The target is a TfoX C-terminal domain-containing protein from Gammaproteobacteria, and the sequence used here may be just one domain of it.

Target sequence: MSNDLLLLKNLGKTSVLWLHAVGIRTVDELRNRGSAGAYMAVCARGFRTSKVLLYALEGALLNIHWNELTPQHKQALLAQARALAQEHEIAHKLR

The site is a mostly helical surface, addressed by a 65-residue minibinder.

Starting binder: MSLSLRERFDRQVDRVLEDAPPETRRRVAAAAARISPATVHRRVGIGDPNDLLFLLNAVADELEQ

Structure prediction before any mutation:
Amino acid sequence: MSNDLLLLKNLGKTSVLWLHAVGIRTVDELRNRGSAGAYMAVCARGFRTSKVLLYALEGALLNIHWNELTPQHKQALLAQARALAQEHEIAHKLR
Amino acid sequence: MSLSLRERFDRQVDRVLEDAPPETRRRVAAAAARISPATVHRRVGIGDPNDLLFLLNAVADELEQ
Repeated sequence: MSNDLLLLKNLGKTSVLWLHAVGIRTVDELRNRGSAGAYMAVCARGFRTSKVLLYALEGALLNIHWNELTPQHKQALLAQARALAQEHEIAHKLR
Repeated sequence: MSLSLRERFDRQVDRVLEDAPPETRRRVAAAAARISPATVHRRVGIGDPNDLLFLLNAVADELEQ
């Protein structure tokens, strides 16, 4: 119950369906993957997402509404997501 | 005084589209204008912005057929 993704702020049927599709089924799993990591995984599956998913996931982990994120925080999250995407591409090519 | 359901819905759409590319904004805005009062009633207050985005993309796809 308390580890149920649907109980988090900002997350409803659509976001939870997307998270399940990438193997994230619990709050602990989302926390371990982090908002940027989860966002990038969902995007890699080809769902029609937007940056709002990244904000929604971060707010869910912080227990705040996604609209409460500052512009500076949003920009930091986007930079984090870009860095993870770039890191993945570099690691893949080096293997 | 207080915002109508339609006005609250339109504000939700604006927030979901804040950082969207221009083409996405046009598609989704056109779709949002077509949302019936009954659907607005069901969707206002839903906390997942991606539920709204999913709906709007589906309506936009329909309009393009």

On the target, a loop at N10 to G12 leads into a helix bearing T14, S15 and W18. Nearby lie the hydrophobic V52, L53, A56 and W66, along with Y55 and the basic R48, K51 and K74. All structures and outcomes here come from computation, with nothing measured at the bench. Each trial makes one replacement in the template, meaning the best design so far, and is judged against it.

## Trial 1: N57Y

Binder N57, on helix 4, rests against target R48. With tyrosine there, the design is a poorer predicted binder. The variant cannot be placed reliably on the target, so it is only an inference that the ring fits badly beside the arginine.

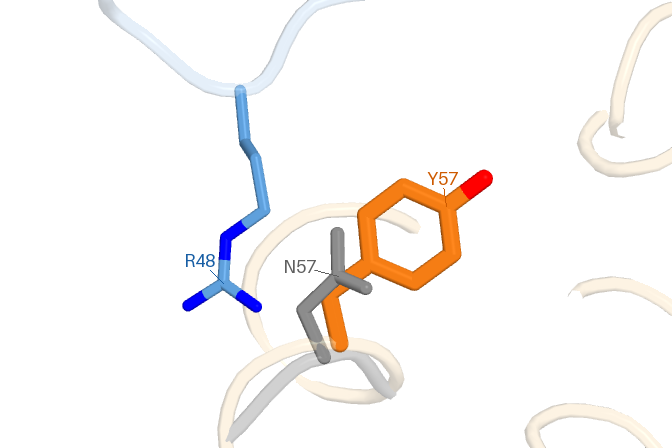
N57Y overlaid on the template's pose near target R48, with the old side chain gray, the new one orange and target residues blue. The close-ups each come from a single predicted structure, whose polar contacts are dashed; the discussion ignores those that don't recur across predictions.

## Trial 2: D61E

Further along helix 4, binder D61 forms a salt bridge with target R48. Lengthening it to glutamate gives a poorer predicted binder, and its docking is uncertain. The charge is unchanged, which suggests that the reach of the carboxylate matters too.

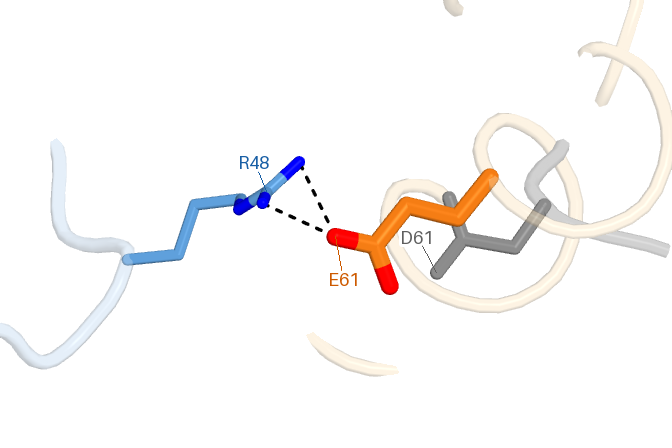
D61E beside target R48.

## Trial 3: R15S

R15, on the binder's first helix, lies against target W66. Serine in its place leaves predicted binding about the same, and the template keeps arginine. The serine still touches W66, so the long side chain seems to add little in this setting.

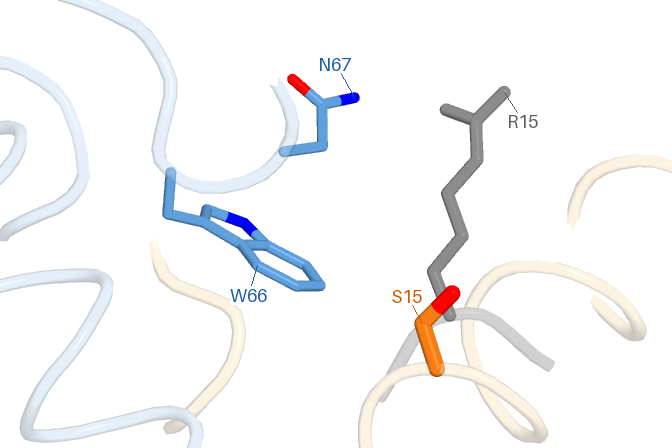
R15S with target W66 and N67.

## Trial 4: D51L

Binder D51, on helix 4, hydrogen-bonds to both the backbone and the side chain of target T14. The leucine variant is a poorer predicted binder. No dependable complex emerges, but leucine's side chain cannot accept hydrogen bonds, and that is the likely cost.

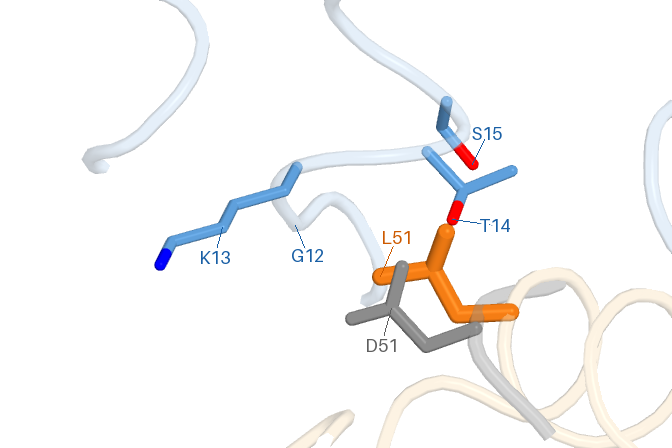
D51L overlaid on the template's pose, with target G12, K13, T14 and S15.

## Trial 5: P49A

At the start of helix 4, binder P49 nestles among target V52, A56 and W66. Replacing it with alanine makes a poorer predicted binder, with no well-defined placement. Alanine probably covers less of this hydrophobic patch, and it also lacks proline's restraint on the backbone.

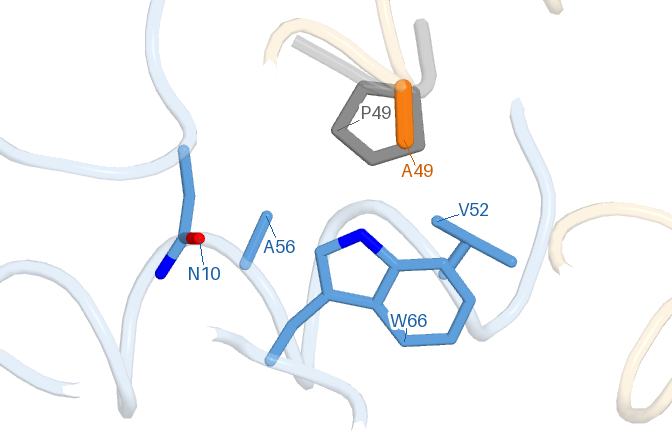
P49A with target N10, V52, A56 and W66.

## Trial 6: N50Y

Next on that helix, binder N50 touches target T14, W18 and L53 and hydrogen-bonds to target S15. Tyrosine here yields a poorer predicted binder. Its contacts cannot be read with confidence, though a large ring may well crowd so enclosed a position.

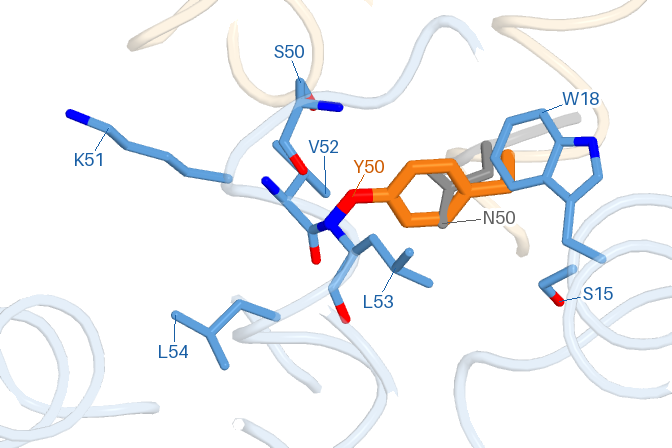
N50Y among target residues including S15, W18, V52 and L53.

## Trial 7: N50S

The same binder asparagine, with its hydrogen bond to target S15, now becomes serine. This is a better predicted binder and becomes the template. Serine keeps the contacts with target T14 and W18 while giving up target L53 and the S15 bond. A smaller polar group perhaps fits comfortably enough to outweigh those losses.

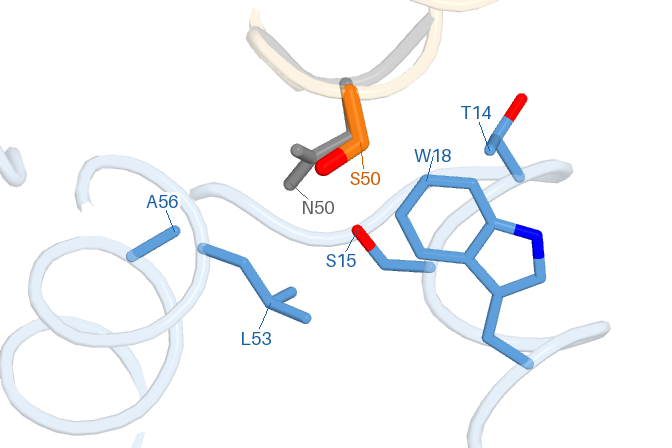
N50S with target T14, S15, W18, L53 and A56.

## Trial 8: N57T

Threonine replaces binder N57, which still leans on target R48. The result is a far poorer predicted binder that finds no reliable docking. Branching close to the backbone may disturb the helix, and since tyrosine also loses ground, asparagine's particular shape may suit this spot.

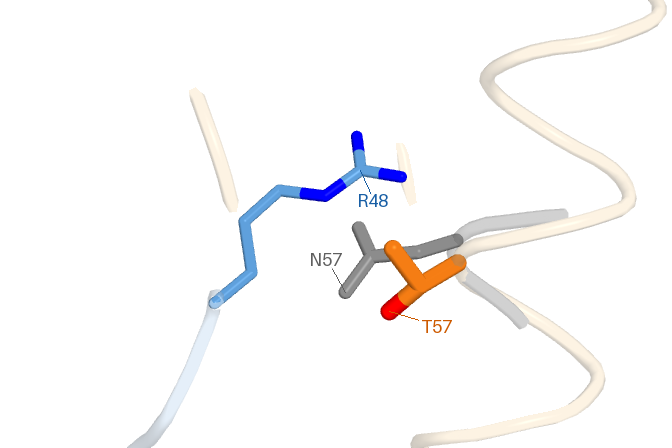
N57T overlaid on the template's pose beside target R48.

## Trial 9: R27Y

Binder R27, on helix 2, holds its positive charge close to that of target R48. Changing it to tyrosine produces a far poorer predicted binder, with no trustworthy pose. The contacts do not explain this, since removing a like charge would ordinarily be expected to help.

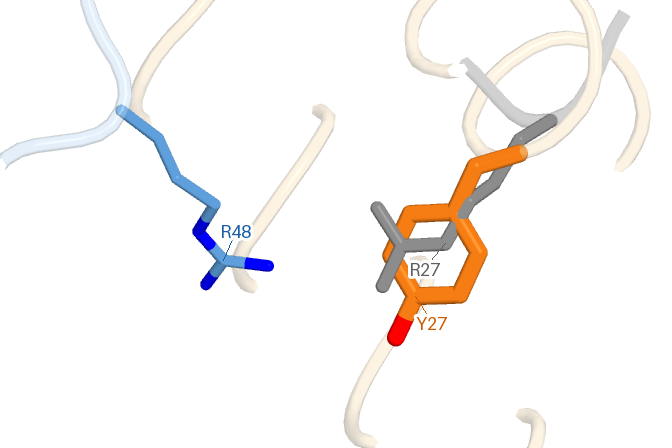
R27Y overlaid on the template's pose near target R48.

## Trial 10: L53S

The binder's L53, on helix 4, sits against target T49. With serine, the design is a far poorer predicted binder. Its position on the target is unresolved, but a plausible cause is the loss of nonpolar bulk, together with serine's weaker preference for helices.

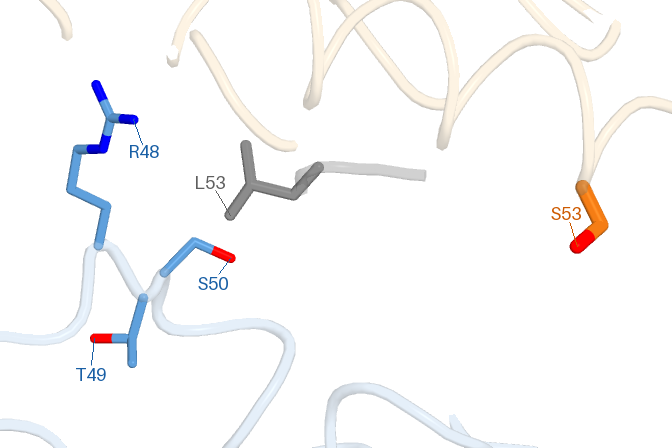
L53S overlaid on the template's pose, with target R48, T49 and S50.

## Trial 11: S50D

The binder's S50, in contact with target T14 and W18, is changed to aspartate. A far poorer predicted binder results, and its docking is unsettled. Aspartate is about the size of the original asparagine, so the likely added penalty is a charge partly buried near hydrophobic groups.

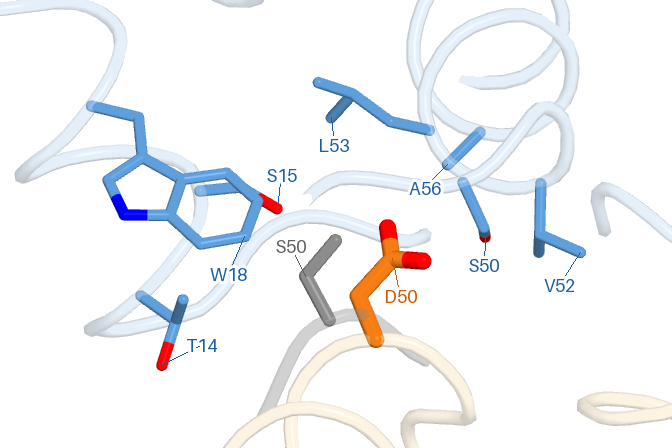
S50D overlaid on the template's pose, among target residues including T14, S15, W18 and L53.

## Trial 12: D48Y

Binder D48, in the loop before helix 4, lies along target N10, L11 and G12. It hydrogen-bonds to the backbone of target G12 and S15 and to the S15 side chain. Tyrosine makes this a poorer predicted binder.

The ring still lies along the target loop, but those hydrogen bonds are gone and its neighbours shift. Binder P49 trades target A56 for N10, while binder S50 leaves target T14 and W18 to touch target L53 and bond to its backbone. The aspartate probably sets the binder's register, as carboxylates are well suited to the free backbone amides at the start of a helix.

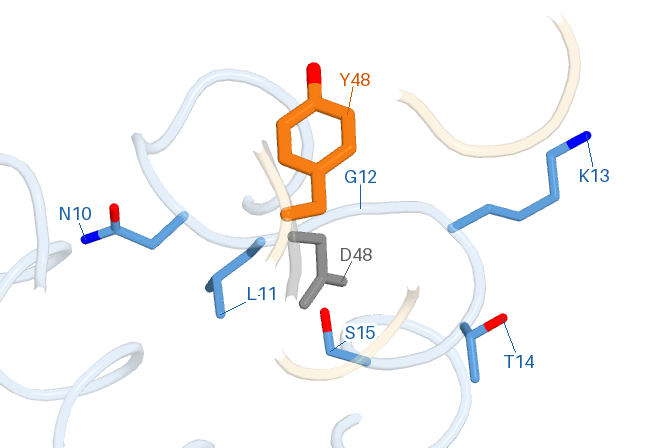
D48Y against the target stretch from N10 to S15.

## Trial 13: F54L

Binder F54, on helix 4, only grazes target T14. The leucine variant is a far poorer predicted binder and cannot be docked with any certainty. So slight a contact hardly explains the loss, and the ring may instead support the binder's own fold.

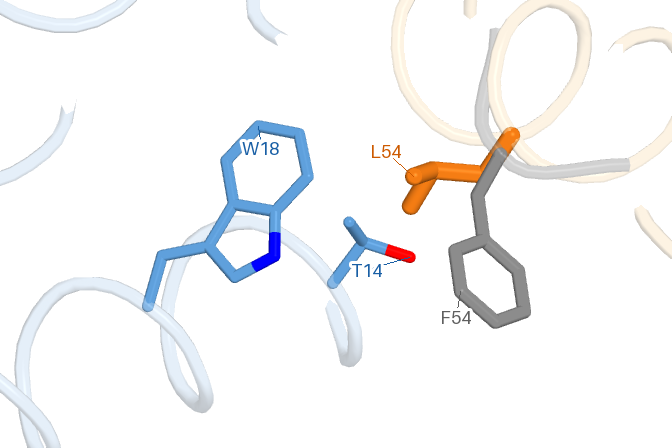
F54L overlaid on the template's pose, with target T14 and W18.

## Trial 14: A20D

Binder A20, in the loop after helix 1, has no lasting contact with the target. Aspartate there makes a better predicted binder, and the template now carries A20D with N50S.

The new residue touches and hydrogen-bonds to target S50 and also bonds to the backbone of target K51. Nearby, binder D19 gains a backbone hydrogen bond to target K51 and settles against target Y55, while binder V16 meets target W66. The added polar anchor seems to draw this whole segment onto the target.

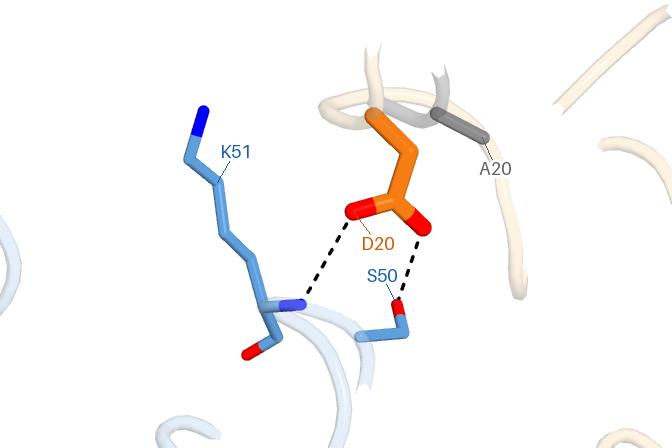
A20D with target S50 and K51.

## Trial 15: R15S

In the current template, binder R15 only brushes target W66 and N67, and serine is tried again. This time the variant is a poorer predicted binder, so arginine stays. Serine retains just a glancing contact with W66. Such faint contacts do not explain the difference from trial 3, but the effect of a replacement evidently can depend on the rest of the design.

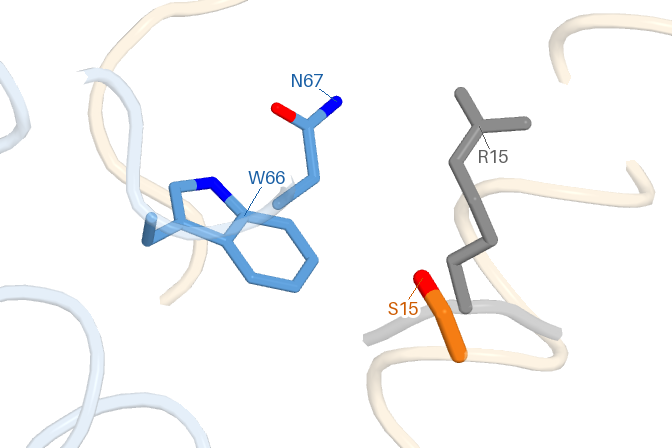
R15S in the current template, with target W66 and N67.

## Trial 16: R43Y

R43, on the binder's third helix, makes no consistent contact with the target. With tyrosine, the design is a better predicted binder, and the replacement is carried forward. Tyrosine has no steady partner on the target either, so the contacts offer no explanation. An effect on the binder's own packing or overall charge is possible.

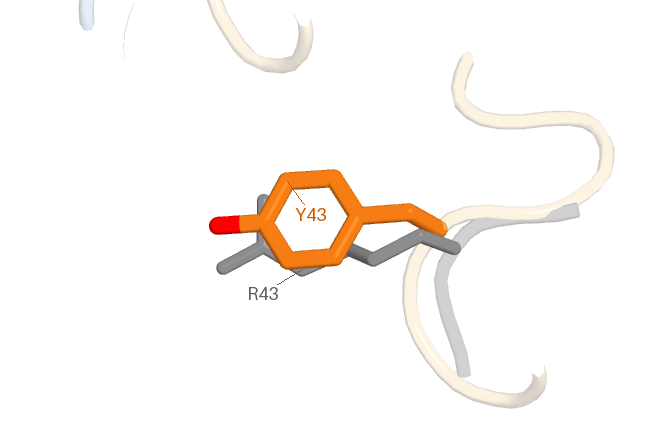
R43Y, with no target residue near enough to be drawn.

## Trial 17: V16I

Binder V16, on helix 1, rests on target V52 and W66. Isoleucine gives a better predicted binder and joins the template. It touches the same residues, and its extra carbon probably fills the space against them more snugly.

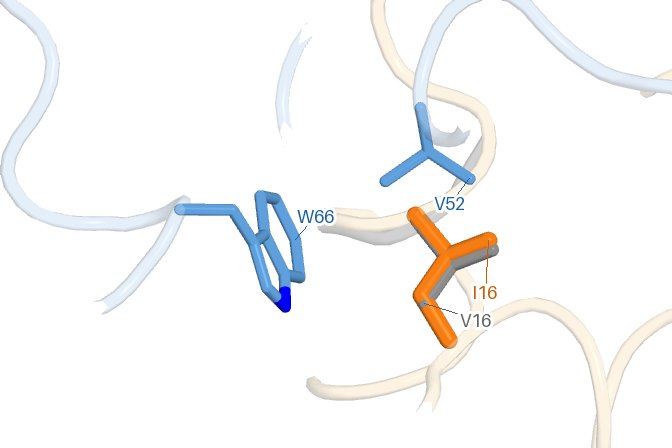
V16I against target V52 and W66.

## What this target wants

The best design combines V16I, A20D, R43Y and N50S. It is a far better predicted binder than the starting design, and its interface is modelled with confidence.

Final binder: MSLSLRERFDRQVDRILEDDPPETRRRVAAAAARISPATVHRYVGIGDPSDLLFLLNAVADELEQ

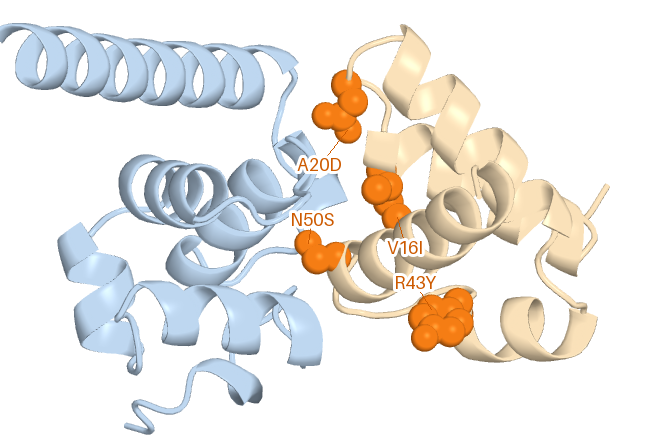
The whole final complex, with the target pale blue, the binder pale orange and side chains that differ from the start as orange spheres.

The predictions favor short acidic side chains where the target offers backbone and hydroxyl partners: binder D48 at target G12 and S15, binder D51 at target T14, and binder D20 at target S50 and K51. Binder D19, never varied, adds bonds to target K51 and Y55. Over the target's V52 and W66 they favor close nonpolar packing, supplied by binder P49 and I16. Binder position 50, facing target T14 and W18, does best with small, neutral serine, and poorly with a large ring or a negative charge.

Along the rest of helix 4, the predictions favor keeping binder L53 and F54, with N57 and D61 facing target R48. They argue against trading the anchoring aspartates for greasy or aromatic groups, and against assuming that a conservative replacement such as D61E or F54L is harmless. They also prefer arginine at binder positions 15 and 27 and tyrosine at 43, so a residue whose target contacts look faint, unfavorable or absent can still matter.